Side-chain variants of a minibinder against a Brachyspira diguanylate cyclase

Target, a diguanylate cyclase from Brachyspira, possibly one portion of the protein: MYKNAVKSHIDSDIKIVKKNITLSKLIASKENFKLLAIVNESNKLVGIIDYRQLSISVLKQLSKKTTKNIEAVLNKEISFYMNKDFITAYPEDDLEKIFDNMLKNKTEYIIIVDNKNHPLGVANLYDLYETVIKLKIRNIGLNISLIEEKSSMEKDNVIKNLIKEIDTLNAQSTIDALTGLYNVRFFNKVIDEEVERAIRYNYNMSIMFMDLDHFKNVNDIYGHDCGNFILHEIGKLLNNSSDNISILRKSDIAIRYGGEEFLVICPNTKKEQAYILAERIRKTIEKKSFFYEKNIINITISIGVSEYKPSSKKAISDTIKESDSAMYEAKRMGRNKVSVFND

Starting binder, 90 residues: SQKERINKKLAPALAAAVNLQGMIWIEQLRRSKLSKKRKKELIDEVNDFDSEIFEELNKDSSEEAIYKAGAKFRKFARKMEKILEDAAKQ

This is the structural model for those sequences.
């Protein structure tokens, strides 16, 4: 039995402010925050402020009156804007139970507190989601590896329970089992948060859309098992936990977007930097020989690069379409190429 | 059959678990005090093992293939845990 405590996922760099600080003083501090913990004079948690929620609330107050209202809004204590409907956890609380509670309450954040209700940090739903799913997949594998050692009757019970757990995981999974990369469900859950982060911290974000060249030929010539093997090996290459640190940074997010299509989100990366990374990926795949059942398979990849700028009025979906268009242009121009979308 | 349907779920689950465990071992090896040459050798061995298990389970999802891969996984895990324990004592 393995303990999975929330303390291992606490972001201790949470911003804590007193409830009586004014909005103007908060703005003057020029502190960047995604989430604030609001405390009373005893440093006990009394509320939270999400940057997005604060922005909406401030705009709503300003729309009521003219220039005099601006001064009154700025002089309000931040406790006027805080959300009191938050949930808390202790560092030793069970990670899976906390995750389930966050899903039930539809909360993005949970505040970690000590026995005296002092904030220690924050846990984000999507970070916990990733960890919980990965731990469950690991535990399934460990249980599968031990089945052979069990009696015939014990095997049937273990297998029945494992299938139930696998079915639950598939309904909730963020991991593509074939490649070990994130699936499109995870992409859909996090893309808006990545855009919000880019806007908040005023950085550019690049998107790489990738498609394996002539992948149908691999399947037609060598069979679908070989095609799956190639996809698996590409997944290993794009995985951030590889010792090949020059391929993807830990902040980059690699997704299996379709059957032979991959997408990479590159936070804080301009298109010129993303082009260099994309060329490195392309060259690595071009040079790799894939060995499958005594065959040597060579394959290439076509990559489209686009850039999201916080100042843009475009939706992120437009940026994704732009990377798809650039990838298609790379295929038109002879494949095995990186194309950057230009306005 | 129902057994074939079950095995078609178990085989990819085991392959995914091996892949995820391999990623964890690679991170632990990278942070270890082992030489650069020894780290590279072991990381390659982890990646080769992952590819071997994936190929076997992708090709054959029978109960026998699943148990064989599981036994291989347990043996490799014991080897890797020993290596990482010994490296931590240096």
């Amino acid at each position: 039995m393995y303990k999975n405590a929330v303390k291992s996922h606490i972001d201790s760099d949470i911003k804590i402010v007193k409830k009586n600080i004014t909005l103007s003083k908060l703005i003057a501090s020029k502190e960047n925050f995604k989430l604030l913990a609001i405390v009373n004079e005893s440093n006990k948690l009394v509320g939270i402020i999400d940057y997005r929620q604060l922005s909406i609330s401030v705009l709503k107050q300003l729309s009521k009156k003219t220039t005099k209202n601006i001064e009154a809004v700025l002089n309000k204590e931040i406790s006027f804007y805080m959300n009191k409907d938050f949930i808390t956890a202790y560092p030793e609380d069970d990670l899976e139970k906390i995750f389930d509670n966050m899903l039930k309450n539809k909360t993005e954040y949970i505040i970690i507190v000590d026995n005296k209700n002092h904030p220690l940090g924050v846990a984000n739903l999507y970070d916990l989601y990733e960890t919980v799913i990965k731990l469950k997949i690991r535990n399934i594998g460990l249980n599968i590896s031990l089945i052979e050692e069990k009696s015939s009757m014990e095997k049937d019970n273990v297998i029945k329970n494992l299938i139930k757990e696998i079915d639950t995981l598939n309904a909730q999974s963020t991991i593509d089992a074939l490649t070990g990369l994130y699936n499109v469900r995870f992409f859909n859950k996090v893309i808006d948060e990545e855009v919000e982060r880019a806007i908040r911290y005023n950085y550019n974000m690049s998107i790489m859309f990738m498609d394996l060249d002539h992948f149908k030929n691999v399947n037609d010539i060598y069979g679908h098992d070989c095609g799956n093997f190639i996809l698996h090996e590409i997944g290993k290459l794009l995985n951030n936990s590889s010792d090949n640190i020059s391929i993807l940074r830990k902040s980059d997010i690699a997704i299996r977007y379709g059957g032979e299509e991959f997408l990479v989100i590159c936070p804080n990366t301009k298109k010129e930097q993303a082009y260099i990374l994309a060329e490195r990926i392309r060259k690595t795949i071009e040079k790799k020989s894939f060995f499958y059942e005594k065959n040597i398979i060579n394959i290439t990849i076509s990559i489209g690069v686009s850039e999201y700028k916080p100042s843009s009025k475009k939706a992120i979906s437009d940026t994704i379409k732009e990377s798809d268009s650039a990838m298609y242009e790379a295929k038109r121009m002879g494949r095995n190429k990186v194309s950057v979308f230009n306005d | 059959s129902q057994k074939e349907r079950i095995n078609k779920k178990l085989a990819p689950a085991l392959a995914a678990a091996v892949n995820l465990q391999g990623m964890i071992w690679i991170e632990q090896l990278r942070r270890s005090k082992l030489s650069k040459k020894r780290k590279k050798e072991l990381i390659d061995e982890v990646n080769d093992f992952d590819s071997e298990i994936f190929e076997e389970l992708n090709k054959d999802s029978s109960e026998e293939a699943i148990y064989k891969a599981g036994a291989k996984f347990r043996k490799f895990a014991r080897k890797m845990e020993k290596i990482l324990e010994d490296a931590a004592k240096q």

The site is largely helical. Binder helix 1 lies along a hydrophobic stretch of the target from Ile137 to Ile166, helix 2 meets the surface around Phe229, His232 and Lys236, and helix 3 faces Ser145, Glu148 and Glu149. Residues numbered above 100 are the target's, and the rest are the binder's unless stated otherwise. All structures and binding outcomes here are computed, not measured. Each variant is built on the template, the best design at that point.

The first variant has arginine in place of Glu55, which rests against Tyr292 near the like charge of Glu293. In silico, the mutation should raise affinity, and it enters the template. Arg55 keeps the tyrosine contact, reaches Phe229 and hydrogen-bonds to the Phe291 backbone. These additions and the relief of charge repulsion probably both contribute.

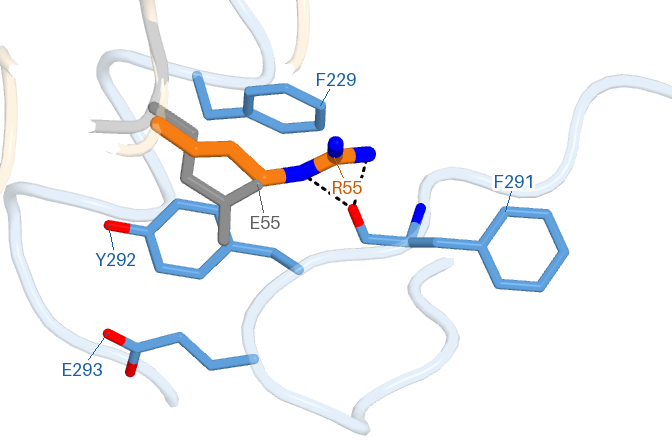
Arginine (orange) in place of Glu55 (gray), with target Phe229, Phe291, Tyr292 and Glu293 (blue). Each close-up shows one of several predicted models, with close polar atoms joined by dashes; the description keeps to bonds found in a majority of the models.

Leucine in place of Lys9 replaces a residue that lies on Ile163 and forms a salt bridge with Asp167. This variant's predicted binding is far weaker than the template's. No reliable pose emerges, perhaps because leucine cannot pair with the aspartate.

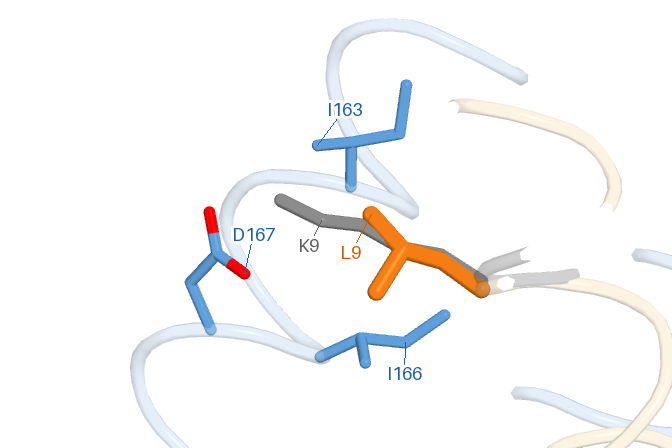
Leucine in place of Lys9, with target Ile163, Ile166 and Asp167.

Tyrosine in place of Asp50 removes a carboxylate that hydrogen-bonds to His232 and pairs with Lys236, close to Glu233. With tyrosine introduced, computed affinity falls sharply, and the binder's placement is uncertain. A bulky, neutral ring probably suits this polar cluster less than a short acid does.

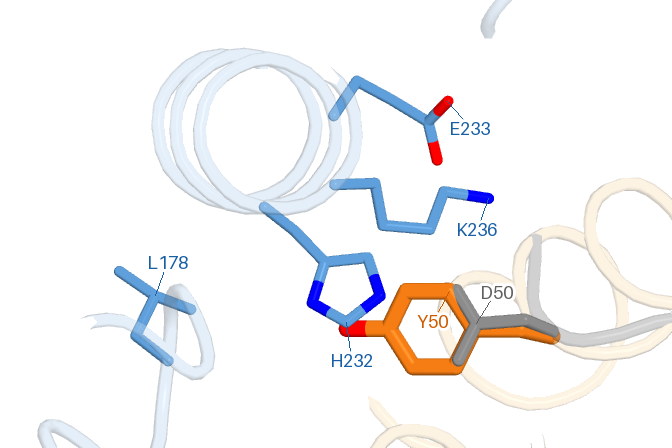
Tyrosine in place of Asp50, overlaid on the template's pose, with target Leu178, His232, Glu233 and Lys236.

Another variant has valine in place of both Asn47, whose backbone hydrogen-bonds to Lys236, and Phe73, which touches Leu142. With the template as the baseline, the pair greatly lowers predicted affinity and yields no dependable pose. Valine's low helix propensity or the missing ring could be responsible, but the two mutations cannot be separated.

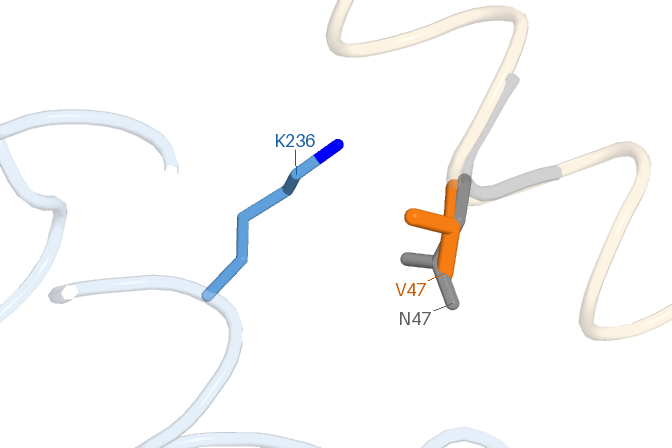
Valine in place of Asn47, overlaid on the template's pose, with target Lys236.

Asparagine in place of Met23 comes with glutamine in place of Phe54. The methionine touches Asn239, and the phenylalanine sits among Leu178, Asn228, Phe229 and His232. The variant is predicted to engage the target far less strongly than the template does. Its pose is unresolved. Losing a well-surrounded aromatic ring is a plausible cause, though either mutation may contribute.

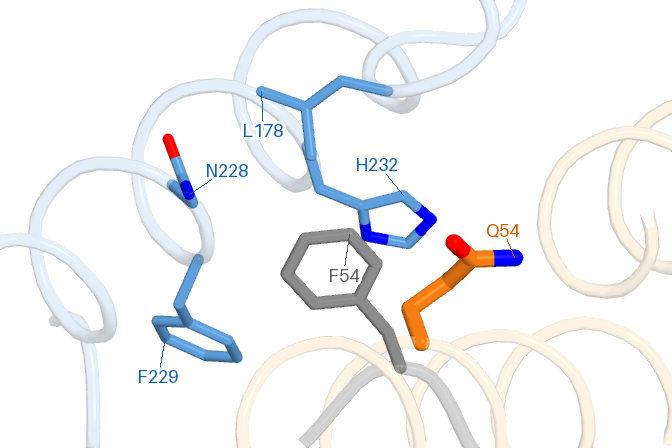
Glutamine in place of Phe54, with target Leu178, Asn228, Phe229 and His232.

Glutamate in place of Asn19, which touches His232, is a large predicted loss for binding. Glu19 reaches both His232 and Lys236, but the binder shifts: Asp50 stops packing against Lys236, and Ile166 meets Lys9 instead of Ala13. The new acid may compete with Asp50 for the same partners.

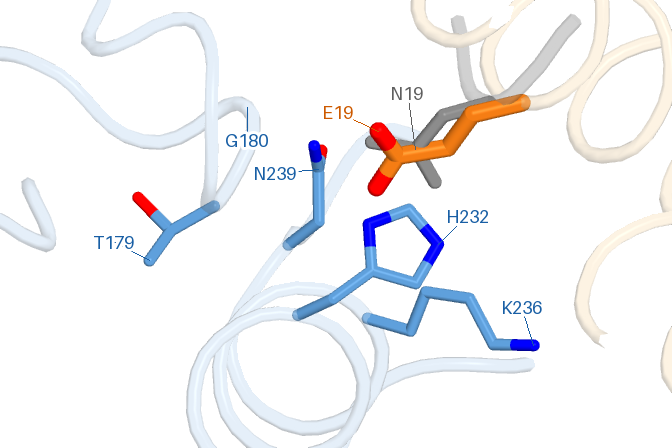
Glutamate in place of Asn19, with target Thr179, Gly180, His232, Lys236 and Asn239.

Arginine in place of Leu10 alters a side chain nestled against Ile144 and Ile163. In silico, this should lower affinity substantially. The binder finds no convincing position, likely because burying a charge among aliphatic side chains is costly.

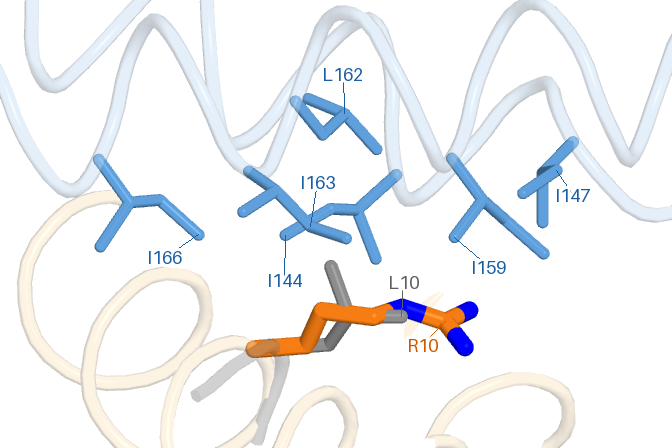
Arginine in place of Leu10, with target Ile144, Ile147, Ile159, Leu162, Ile163 and Ile166.

Leucine in place of Ala16 accompanies phenylalanine in place of Arg74. The alanine touches Ala177, while the arginine lies on Ser145 and Leu146, hydrogen-bonds to the Ser145 backbone and pairs with Glu149. This variant's modelled binding is weaker than the template's. Leu16 adds contacts with Ile137 and Ile175, Phe74 retains only Leu146, and Arg55 loses its bond to Phe291. Lost polar interactions may outweigh the added packing, although neither mutation is tested alone.

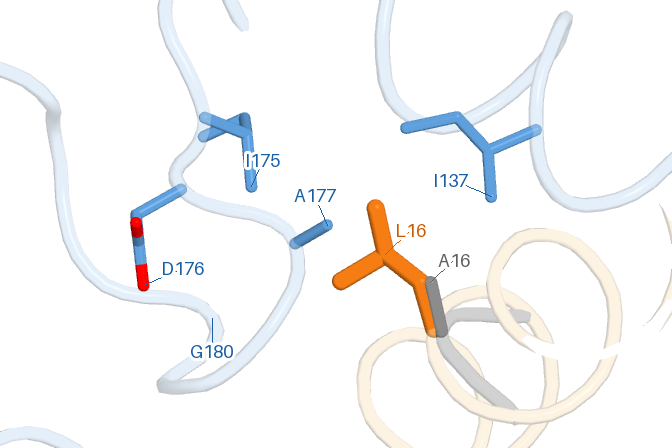
Leucine in place of Ala16, with target Ile137, Ile175, Asp176, Ala177 and Gly180.

Lysine in place of Ala17 lengthens a side chain facing Ile137 and Gly141. With lysine introduced, expected affinity falls steeply. Lys17 keeps Ile137, but neither it nor Leu14 now touches Gly141. A glycine lets helices approach closely, and a long, charged residue opposite it probably prevents this.

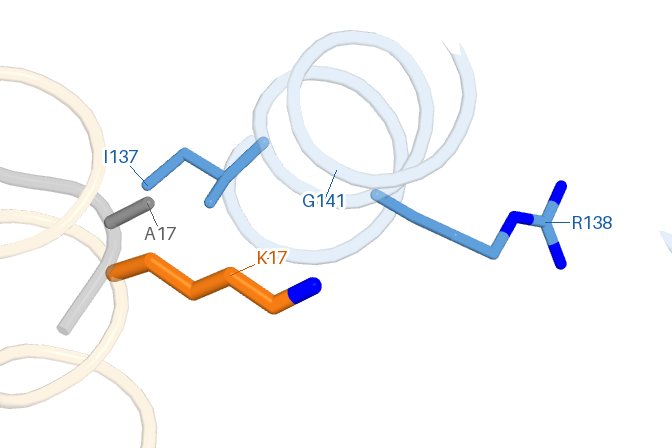
Lysine in place of Ala17, with target Ile137, Arg138 and Gly141.

Glutamine in place of Gly70, which grazes Ser145, is combined with tryptophan in place of Phe73, which rests on Leu142. Relative to the template, these mutations greatly lower computed affinity. No trustworthy pose results. Both add bulk to helix 3, so crowding at either position is a possible reason.

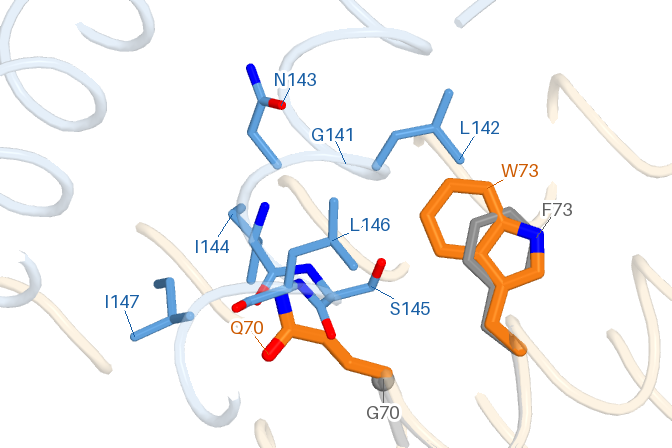
Glutamine in place of Gly70 and tryptophan in place of Phe73, overlaid on the template's pose, with target Gly141 through Ile147.

Arginine in place of Ala71 changes a position with no consistent target contact. The variant is predicted to engage the target more strongly than the template does, and it becomes the new template. Arg71 forms a salt bridge with Glu148, and elsewhere Lys40 pairs with Asp243. Arginine's length and charge probably let it use an acidic surface beyond alanine's reach.

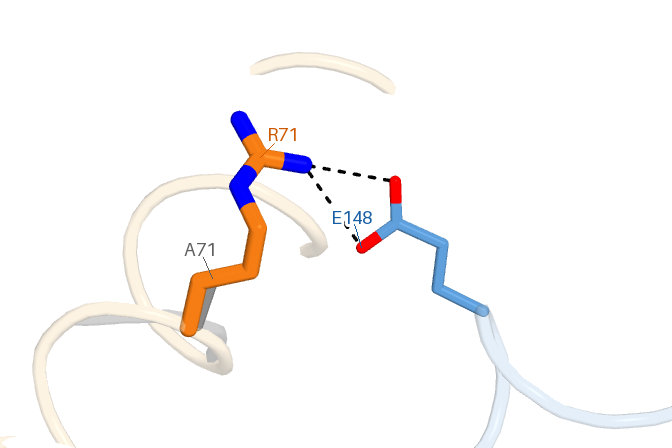
Arginine in place of Ala71, with target Glu148.

Glycine in place of Ala17, which touches Ile137 and Gly141, comes with phenylalanine in place of Leu20, which touches Lys134 and Ile137. The pair is a predicted gain for binding, and both are carried forward. Gly17 only skims the target, whereas Phe20 keeps leucine's partners and adds Ile175 and Gly180. The ring may cover more surface while glycine allows a close approach, but their separate effects are unknown.

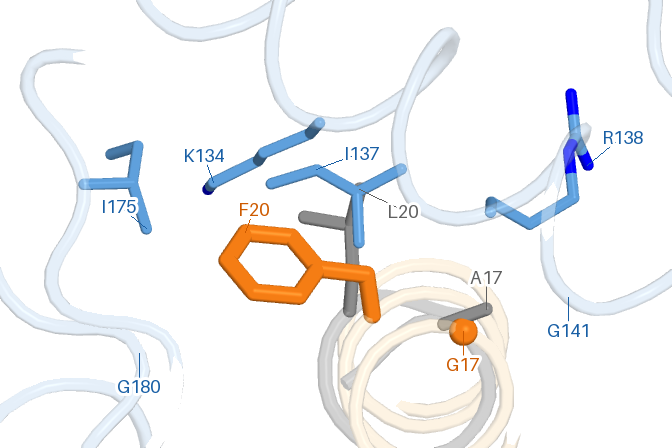
Glycine in place of Ala17 and phenylalanine in place of Leu20, with target Lys134, Ile137, Arg138, Gly141, Ile175 and Gly180.

Tyrosine in place of Asn47, whose backbone bonds to Lys236, is paired with glutamate in place of Arg55, which meets Phe229, Phe291 and Tyr292. In silico, the combination should lower affinity drastically. The binder adopts a different pose in which neither new residue keeps a stable contact. Glutamate is already the less favored residue at position 55, so it probably contributes, while tyrosine's share is unclear.

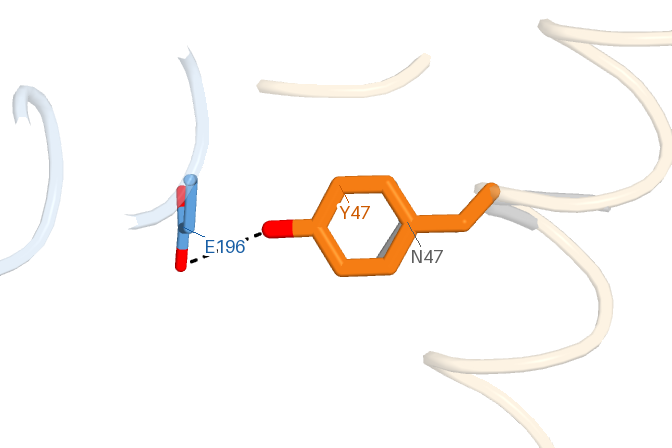
Tyrosine in place of Asn47, with the template overlaid on the variant's pose and target Glu196 shown.

Glutamine in place of Arg74 replaces the partner of Glu149 and the Ser145 backbone. This variant's predicted binding is about on par with that of the template, which keeps its arginine. Gln74 hydrogen-bonds to Ser145 and touches Leu146, while Ile24 and Gln28 gain contact with the target's Tyr2. The salt bridge thus seems dispensable here. The earlier phenylalanine, unlike glutamine, offers Ser145 no hydrogen bond, which may matter more.

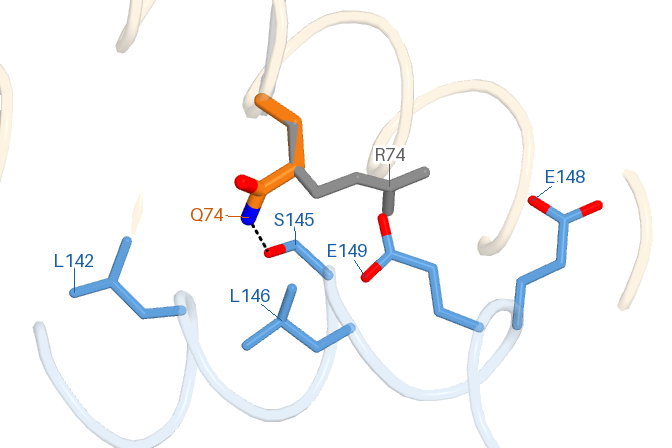
Glutamine in place of Arg74, with target Leu142, Ser145, Leu146, Glu148 and Glu149.

Tryptophan in place of Asp50 changes the residue bonded to His232 and Lys236. With tryptophan introduced, modelled affinity falls far below the template's. Trp50 touches only His232, and the binder shifts, losing helix 1 contacts with His232, Asn239 and Asn240. As with tyrosine, added bulk and the lost salt bridge are likely causes.

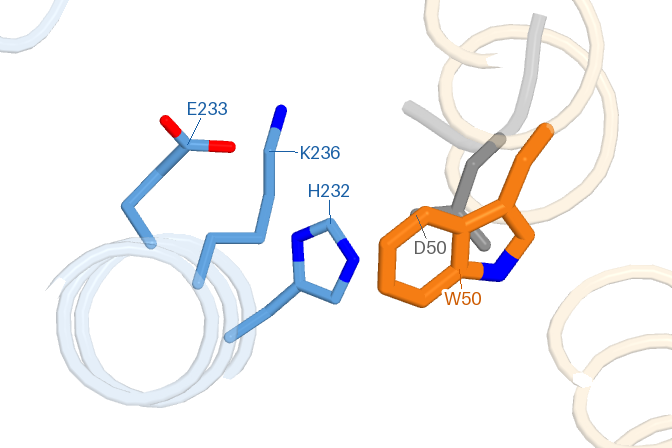
Tryptophan in place of Asp50, with target His232, Glu233 and Lys236.

The best design overall carries Gly17, Phe20, Arg55 and Arg71, and its predicted binding is far better than that of the start.

Final binder: SQKERINKKLAPALAAGVNFQGMIWIEQLRRSKLSKKRKKELIDEVNDFDSEIFRELNKDSSEEAIYKAGRKFRKFARKMEKILEDAAKQ

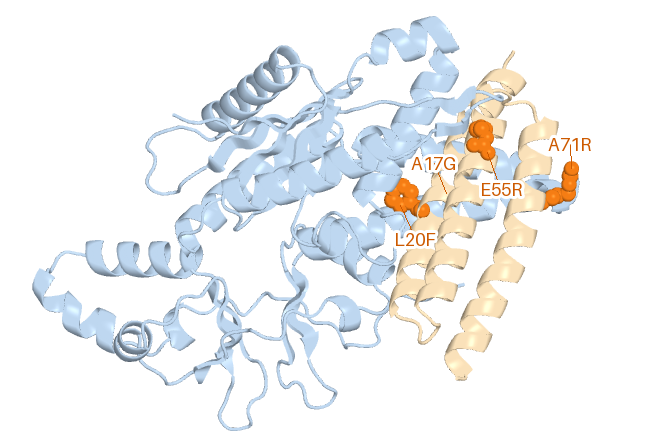
The final complex, with the target pale blue, the binder pale orange and the side chains that differ from the start as orange spheres.

On helix 1, the predictions favor a hydrophobic Leu10 against the target's isoleucines, Lys9 beside Asp167, a neutral Asn19, and a very small residue at 17 together with an aromatic at 20. On helix 2, they favor a short acid at 50 for His232 and Lys236, arginine at 55 near Tyr292 and Glu293, and probably an aromatic ring at 54. On helix 3, they favor arginine at 71 for Glu148 and accept either arginine or glutamine at 74 as a hydrogen-bond partner for Ser145. Met23, Asn47, Gly70 and Phe73 seem worth keeping, though only paired mutations test them. The predictions argue against leucine at 9, long cationic side chains at 10 or 17, glutamate at 19 or 55, and large rings at 50.